Scientist: The target is the transcription elongation factor GreAB from Pseudomonadota, possibly just one domain of it: MNRTATALRVLTELDHVRIDRLLSRSQQASGDALHSVLDDADIVPNRQVPADVVTMYTQVRVEDPRDGSQRKLTVCYPEDADPAAGFVSVLSPIGTALLGRRIGETAEWSAPGGTVQKLRIVELLFQPEASGDFTL

The starting design is a 69-residue minibinder: SEAEAALEEAFERLRRDRRGLGAELYRRLMILILKASGLEDSPDEDERFYSYLREVIRLFREFRAARRR

A model of the two together, with the target as the first chain:
Amino acid sequence: MNRTATALRVLTELDHVRIDRLLSRSQQASGDALHSVLDDADIVPNRQVPADVVTMYTQVRVEDPRDGSQRKLTVCYPEDADPAAGFVSVLSPIGTALLGRRIGETAEWSAPGGTVQKLRIVELLFQPEASGDFTL
Amino acid sequence: SEAEAALEEAFERLRRDRRGLGAELYRRLMILILKASGLEDSPDEDERFYSYLREVIRLFREFRAARRR
């Protein structure tokens, strides 16, 4: 049984509204997975989001289960994407796979060629909402 | 240190007074700080760090200039 495939994503109201607006302006065909996240997510008030949820601009430490290597990633809007700093666009497969998941869950996405990629969420290093920032 | 305390106080003021320019400056500062925190073992790490720092200084100068008006 794959628990990550059946777990609901959790989104703040603000992230849901902003991402929905972003998708309305985008003509990207690769946005189908993100549309599904928006449609299926459990949407909560910004001030009620659990501190272990990956919201927009949350920085996480992730682990590749194949070799145990770890790195930092931050889910961001496209204009802030910066691979060298670990900033991945929410429109990217990695960003879509991370958004709304919790510590201990595994993000999965398909690479070109159909290979499934996985990253386990080990730690949230920074969540705007937990720091008192509900509008970042 | 006094410098660290002053930065924390300025950051808290930006966080609380986020209308208009203050809100945009706060957002850009947080993003730049997170990017600096995310740099690891990059061949051009020093160059990227200085570019982020220069942008932070520029935004802070803009914020101070806007407050004098």
């Amino acid at each position: 049984m794959n628990r990550t495939a059946t777990a609901l994503r959790v989104l703040t109201e603000l992230d849901h509204v902003r991402i929905d607006r972003l998708l309305s302006r985008s003509q990207q065909a690769s946005g189908d997975a993100l549309h599904s996240v928006l449609d299926d997510a459990d949407i909560v008030p910004n001030r009620q989001v659990p501190a272990d949820v990956v919201t927009m601009y949350t920085q996480v430490r992730v682990e590749d289960p194949r070799d145990g290597s770890q790195r930092k990633l931050t889910v961001c809007y496209p204009e802030d994407a910066d691979p060298a700093a670990g900033f991945v666009s929410v429109l990217s497969p990695i960003g879509t796979a991370l958004l709304g998941r919790r510590i201990g869950e595994t993000a999965e996405w398909s690479a070109p060629g159909g290979t499934v990629q996985k990253l386990r969420i080990v730690e949230l290093l920074f969540q705007p909402e937990a720091s008192g920032d509900f509008t970042l | 240190s006094e410098a660290e305390a002053a930065l924390e106080e300025a950051f808290e003021r930006l966080r609380r007074d986020r209308r208009g320019l203050g809100a945009e400056l706060y957002r850009r500062l947080m993003i730049l700080i997170l990017k600096a925190s995310g740099l690891e073992d990059s061949p051009d790490e020093d160059e990227r760090f200085y570019s982020y720092l220069r942008e932070v200084i520029r935004l802070f100068r803009e914020f101070r200039a806007a407050r004098r008006r």

What does the site look like?

Colleague: The binder's second helix lies across the target's strands, setting Met30, Ile31 and Leu34 against an aromatic patch of target Tyr57, Phe87 and Phe126. Beside it, binder Arg27 pairs with target Asp80, while binder Lys35, Arg48 and Tyr52 converge on target Asp82. All structures and binding effects here are computed, not measured, and reflect how a structure prediction model judges the interface.

Scientist: How does the first candidate, R15L/I31H/K35M, fare?

Colleague: It is predicted to bind far worse, with no reliable placement on the target. In the starting design, Ile31 rests against target Tyr57, Asp80 and Phe87, Lys35 forms a salt bridge with target Asp82, and Arg15 only grazes target Ser131. A more polar residue at 31 and the lost charge at 35 are plausible causes, but their effects can't be separated.

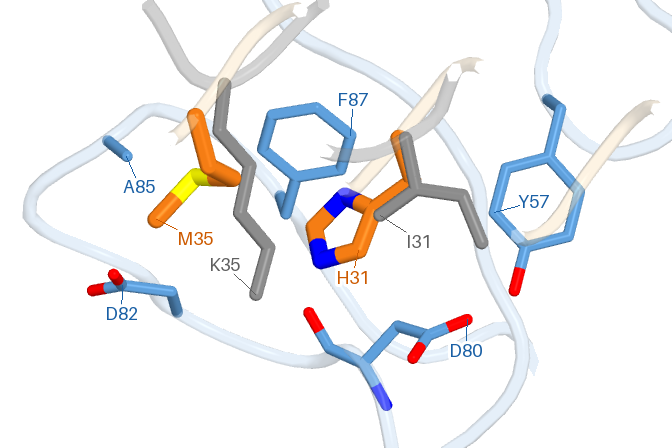
K35M and I31H, with old side chains in gray, new ones in orange, and target Tyr57, Asp80, Asp82, Ala85 and Phe87 in blue. In every panel, a dashed line is a polar contact in that particular model; the description keeps to bonds found in a majority of the models.

Scientist: What about L39V?

Colleague: That is predicted to bind better and becomes the best design so far. Leu39, in the second helix, leans on target Ala85, whereas valine just brushes Ala84 and Ala85. The shorter side chain may fit more easily against this surface.

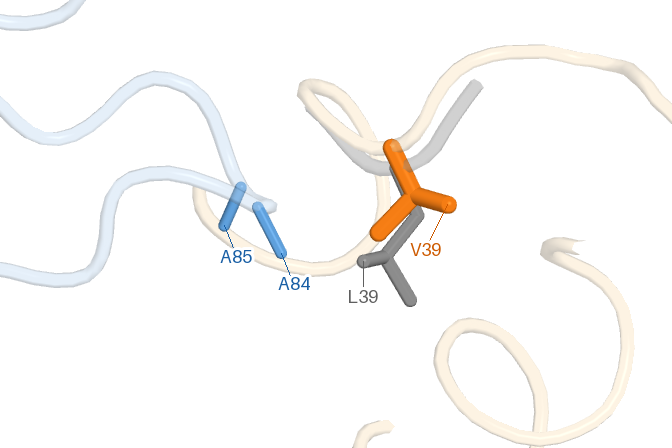
L39V beside target Ala84 and Ala85.

Scientist: With Val39 carried forward, what does E45L do?

Colleague: The candidate is predicted to bind worse. Neither side chain at this loop position makes lasting contact with the target, though binder Tyr52 stops resting on target Ala85. Leucine may suit the loop less well, making the effect indirect.

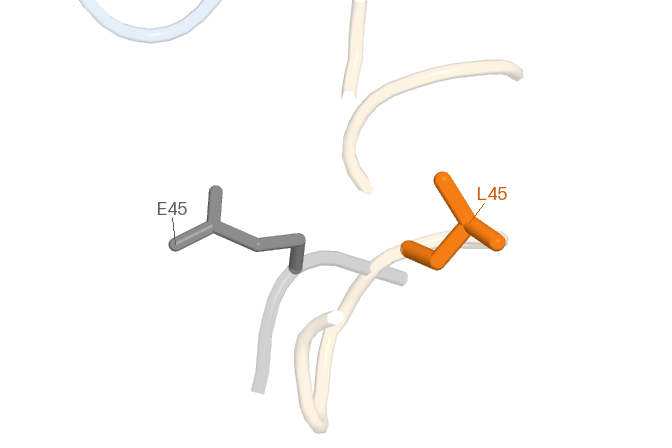
E45L, with no target residue close enough to draw.

Scientist: And K35W/E40Y/R48G?

Colleague: It is predicted to bind much worse, and its position becomes uncertain. Lys35 can no longer offer its salt bridge to target Asp82 or its hydrogen bond to the Asp80 backbone. Also replaced are Arg48, which lies against target Ala84, and Glu40, which skims target Arg71. Glycine might loosen the third helix too, so no single replacement takes the blame.

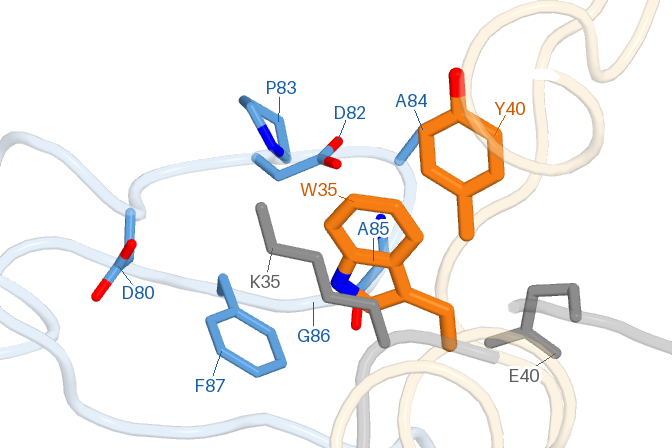
K35W and E40Y laid onto the earlier design's pose, near target Asp80, Asp82, Ala84, Ala85 and Phe87.

Scientist: What happens with L34S?

Colleague: With serine, the design is predicted to bind far worse, and no dependable complex emerges. Leu34 reaches from the second helix to target Phe87 and Phe126. Serine is probably too small and polar to cover those rings.

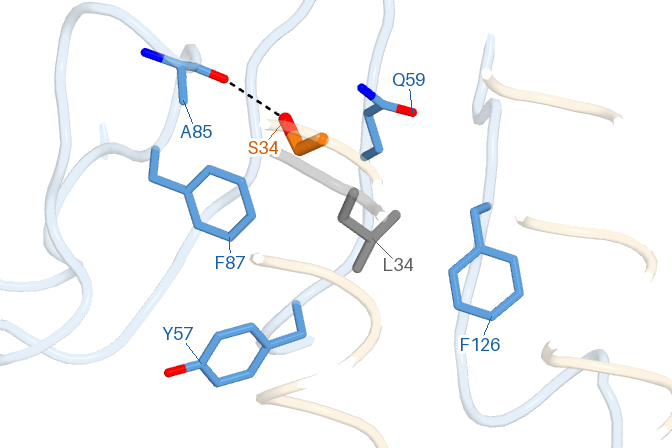
L34S among target Tyr57, Gln59, Ala85, Phe87 and Phe126.

Scientist: How about A23P?

Colleague: This one is predicted to bind better, so Pro23 joins Val39 in the best design so far. Neither alanine nor proline steadily touches the target, so contacts don't explain the gain. The position is near the start of the second helix, where proline is often tolerated and might stiffen the backbone usefully.

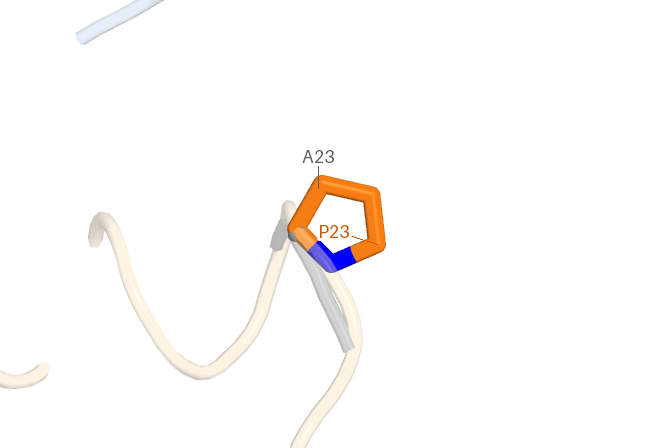
A23P, with no target residue near enough to show.

Scientist: What does R19E do?

Colleague: It is predicted to bind about as well, and Arg19 stays. This loop position has no lasting target partner with either charge, which may be why the reversal matters little.

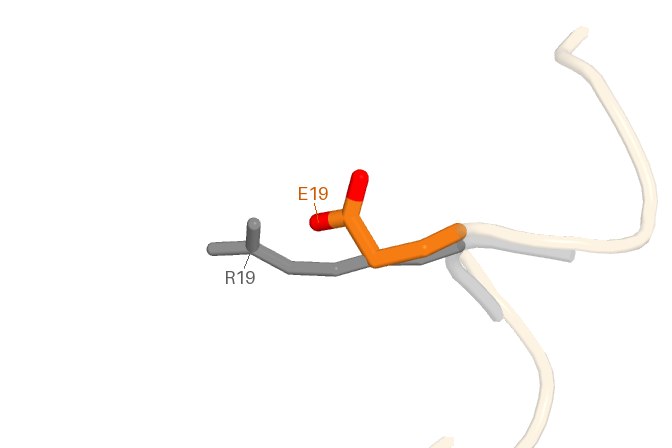
R19E, with no target residue within drawing range.

Scientist: And M30R?

Colleague: That candidate is predicted to bind far worse and cannot be placed with confidence. Met30, in the second helix, nestles against target Phe126 and Leu136. Arginine brings a charged tip that probably suits these nonpolar neighbors poorly.

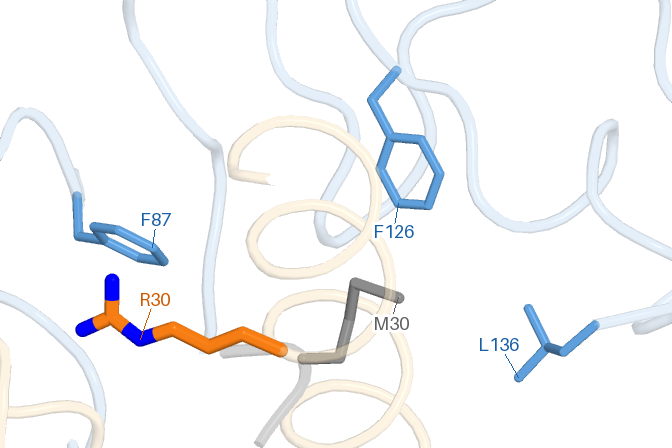
M30R near target Phe87, Phe126 and Leu136.

Scientist: What comes of R15M/M30E/G38M?

Colleague: Together they give a design predicted to bind much worse. Glu30 gives up methionine's packing and sits near target Asp133, a like charge. Met38 presses on a surface that glycine only skims, including target Gln59, Lys72 and Phe87, while Met15 has no steady partner. Binder Arg27 also loses its bonds to target Tyr57 and Asp80. Repulsion at 30 or crowding at 38 could contribute; added contact is no guarantee of improvement.

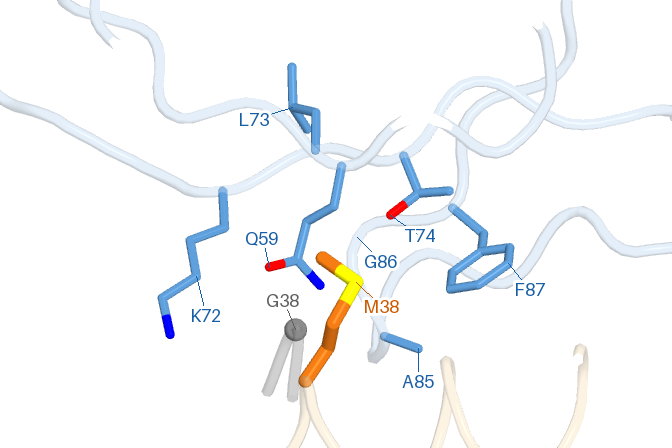
G38M with target residues including Gln59, Lys72, Ala85 and Phe87.

Scientist: How does R15W/L34R/S37E compare?

Colleague: It is predicted to bind far worse. Arg34 still lies against target Phe87 and Phe126 and hydrogen-bonds to Gln59, but it puts charge into the aromatic patch. Glu37 loses serine's hydrogen bonds to target Gln59 and Lys72, and Trp15 finds no lasting contact. Binder Met30 also leaves target Phe126 and Leu136, suggesting a wider disturbance that can't be pinned on one replacement.

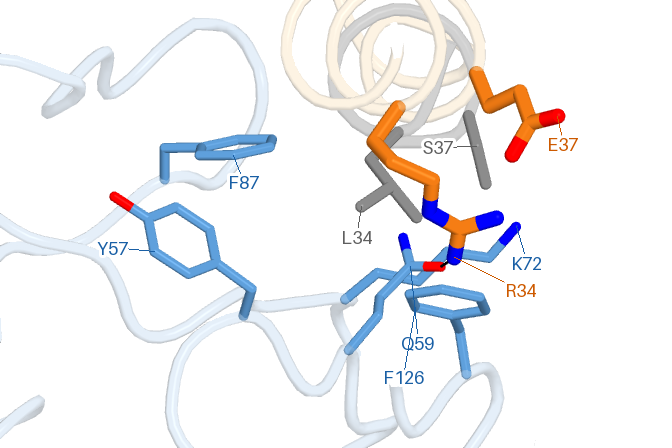
L34R and S37E with target Tyr57, Gln59, Lys72, Phe87 and Phe126.

Scientist: What about L34W alone?

Colleague: The design is predicted to bind far worse, with no trustworthy bound arrangement. Tryptophan is hydrophobic, but probably too bulky for leucine's place against target Phe87 and Phe126. Taken with serine, it suggests that both size and nonpolar character matter here.

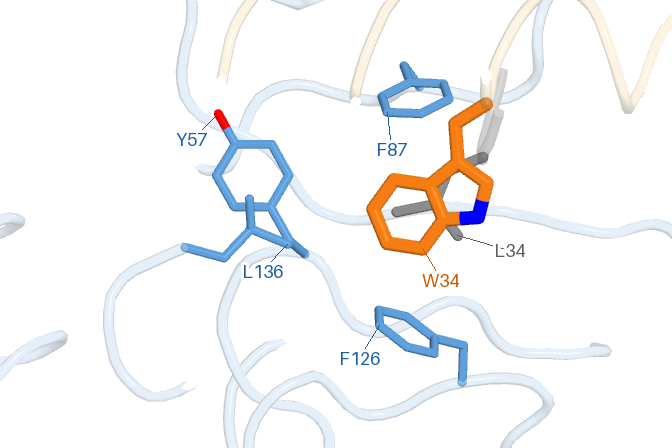
L34W near target Tyr57, Phe87, Phe126 and Leu136.

Scientist: And Y52D?

Colleague: It is predicted to bind worse. From the third helix, Tyr52 hydrogen-bonds to target Asp82 and touches Ala85. Aspartate does neither, the binder shifts, and its Arg48 leaves target Ala84. A short acid seems a poor partner for Asp82, and new hydrogen bonds to target Lys72 apparently don't compensate.

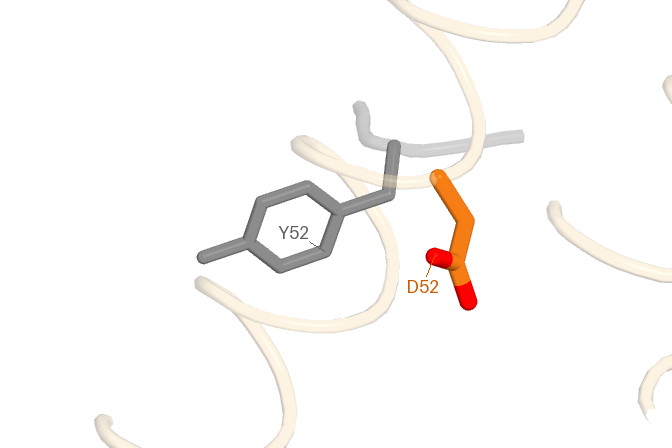
Y52D, with the old binder laid onto the new pose and no target residue close enough to draw.

Scientist: What is the outcome for L21M/D44G/R64E?

Colleague: This candidate is predicted to bind better, and all three replacements enter the best design so far. Positions 21 and 44 are in loops and 64 is in the third helix, none in steady contact before or after. Elsewhere, binder Phe11 now meets target Phe126, Met30 meets target Tyr57, and Leu34 settles against target Gln59, while binder Lys35 and Arg48 give up some contact. The replacements may adjust how the helices sit, but which one matters is unknown.

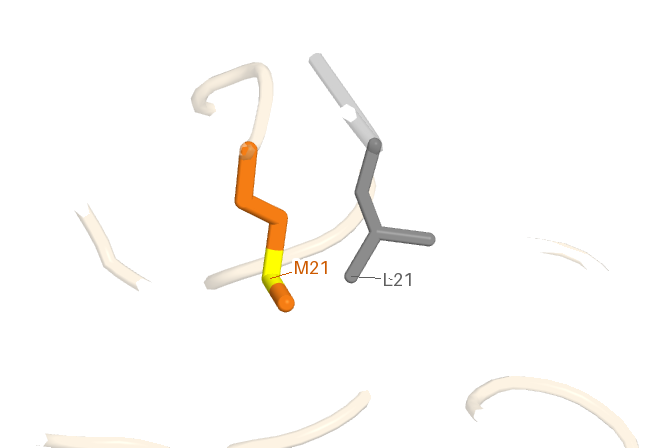
L21M, with no target residue near enough to appear.

Scientist: What does M30R do on this background?

Colleague: Here it is predicted to bind worse. Met30 now lies against target Tyr57, Phe126 and Pro128; arginine keeps Phe126 and reaches Leu136, but loses the others. Binder Phe11 also parts from target Phe126. The penalty is milder than before, yet both results suggest a preference for an uncharged side chain.

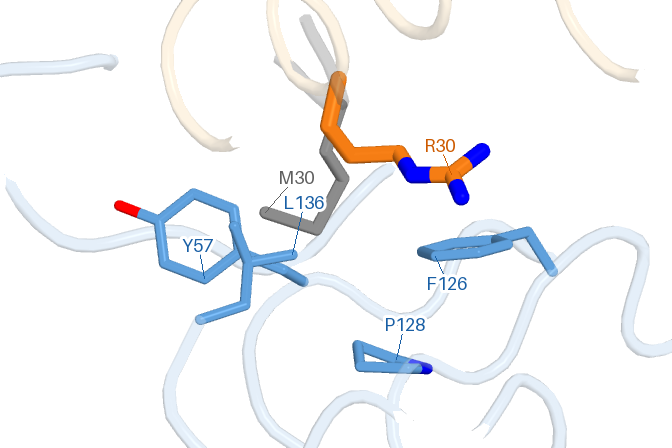
M30R with target Tyr57, Phe126, Pro128 and Leu136.

Scientist: How about R69Q?

Colleague: Predicted binding is essentially unchanged, so Arg69 remains. This is the binder's C-terminal residue, and neither side chain holds on to the target.

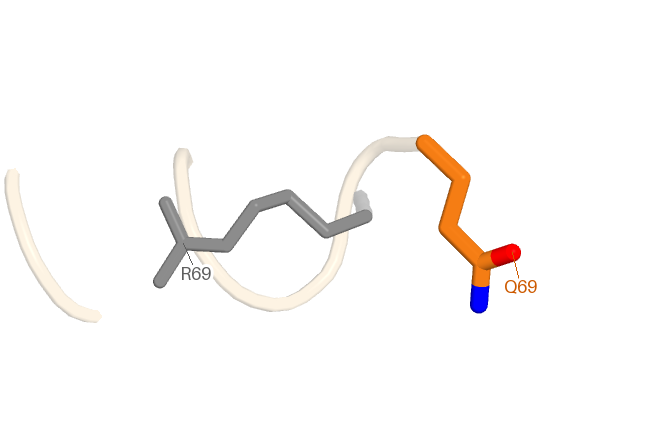
R69Q, with no target residue close enough to show.

Scientist: And Y52Q?

Colleague: With glutamine, the design is predicted to bind worse. The hydrogen bond to target Asp82 disappears and the binder moves, separating its Phe11 from target Phe126 and its Met30 from target Tyr57. Glutamine is neutral and can donate hydrogen bonds, so tyrosine's reach and rigid ring may be what both it and aspartate lack.

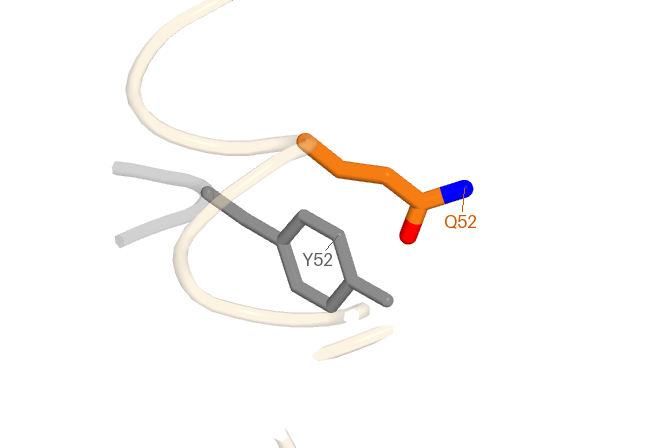
Y52Q, with the old binder laid onto the new pose and no target residue within drawing range.

Scientist: What does E40S do?

Colleague: It is predicted to bind worse. In the best design so far, Glu40 in the second helix forms a salt bridge with target Lys72. Serine leaves only a backbone hydrogen bond there, and the binder shifts, with its Phe11, Met30 and Ile31 losing aromatic contacts. The charge pair probably helps hold this end of the helix in place.

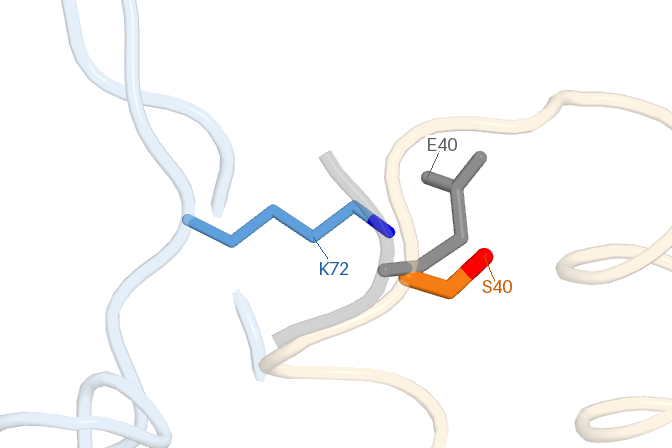
E40S beside target Lys72.

Scientist: Which design is best overall?

Colleague: The one carrying L21M/A23P/L39V/D44G/R64E. It is predicted to bind far better than the start, with a confidently modelled interface. Its sequence is: SEAEAALEEAFERLRRDRRGMGPELYRRLMILILKASGVEDSPGEDERFYSYLREVIRLFREFEAARRR

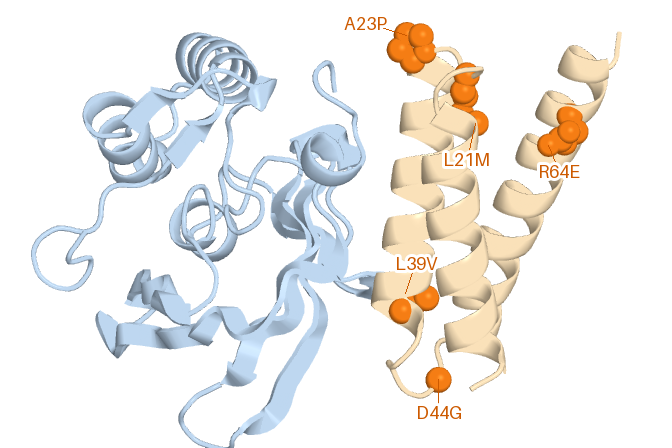
The whole final complex, with the target in pale blue, the binder in pale orange, and side chains that differ from the start as orange spheres.

Scientist: So what does this target want from a binder?

Colleague: The predictions favor a helix presenting medium-sized nonpolar side chains, Met30, Ile31 and Leu34, to target Tyr57, Phe87 and Phe126. Around that core they favor matched polar partners: binder Arg27 for target Asp80, binder Lys35, Arg48 and Tyr52 for target Asp82, binder Ser37 for target Gln59 and Lys72, and binder Glu40 for that same lysine. Binder Phe11 adds packing at target Phe126, while binder Arg18 and Tyr26 engage target Asp133. Single replacements support Met30, Leu34, Glu40 and Tyr52; the rest rely on modelled contacts or combined changes.

The predictions disfavor charge at 30, a tiny polar or very bulky residue at 34, and shortening the side chains at 40 and 52. They prefer valine to leucine at 39, beside target Ala85. Positions without steady contact matter too: proline is favored at 23, while leucine is best avoided at 45.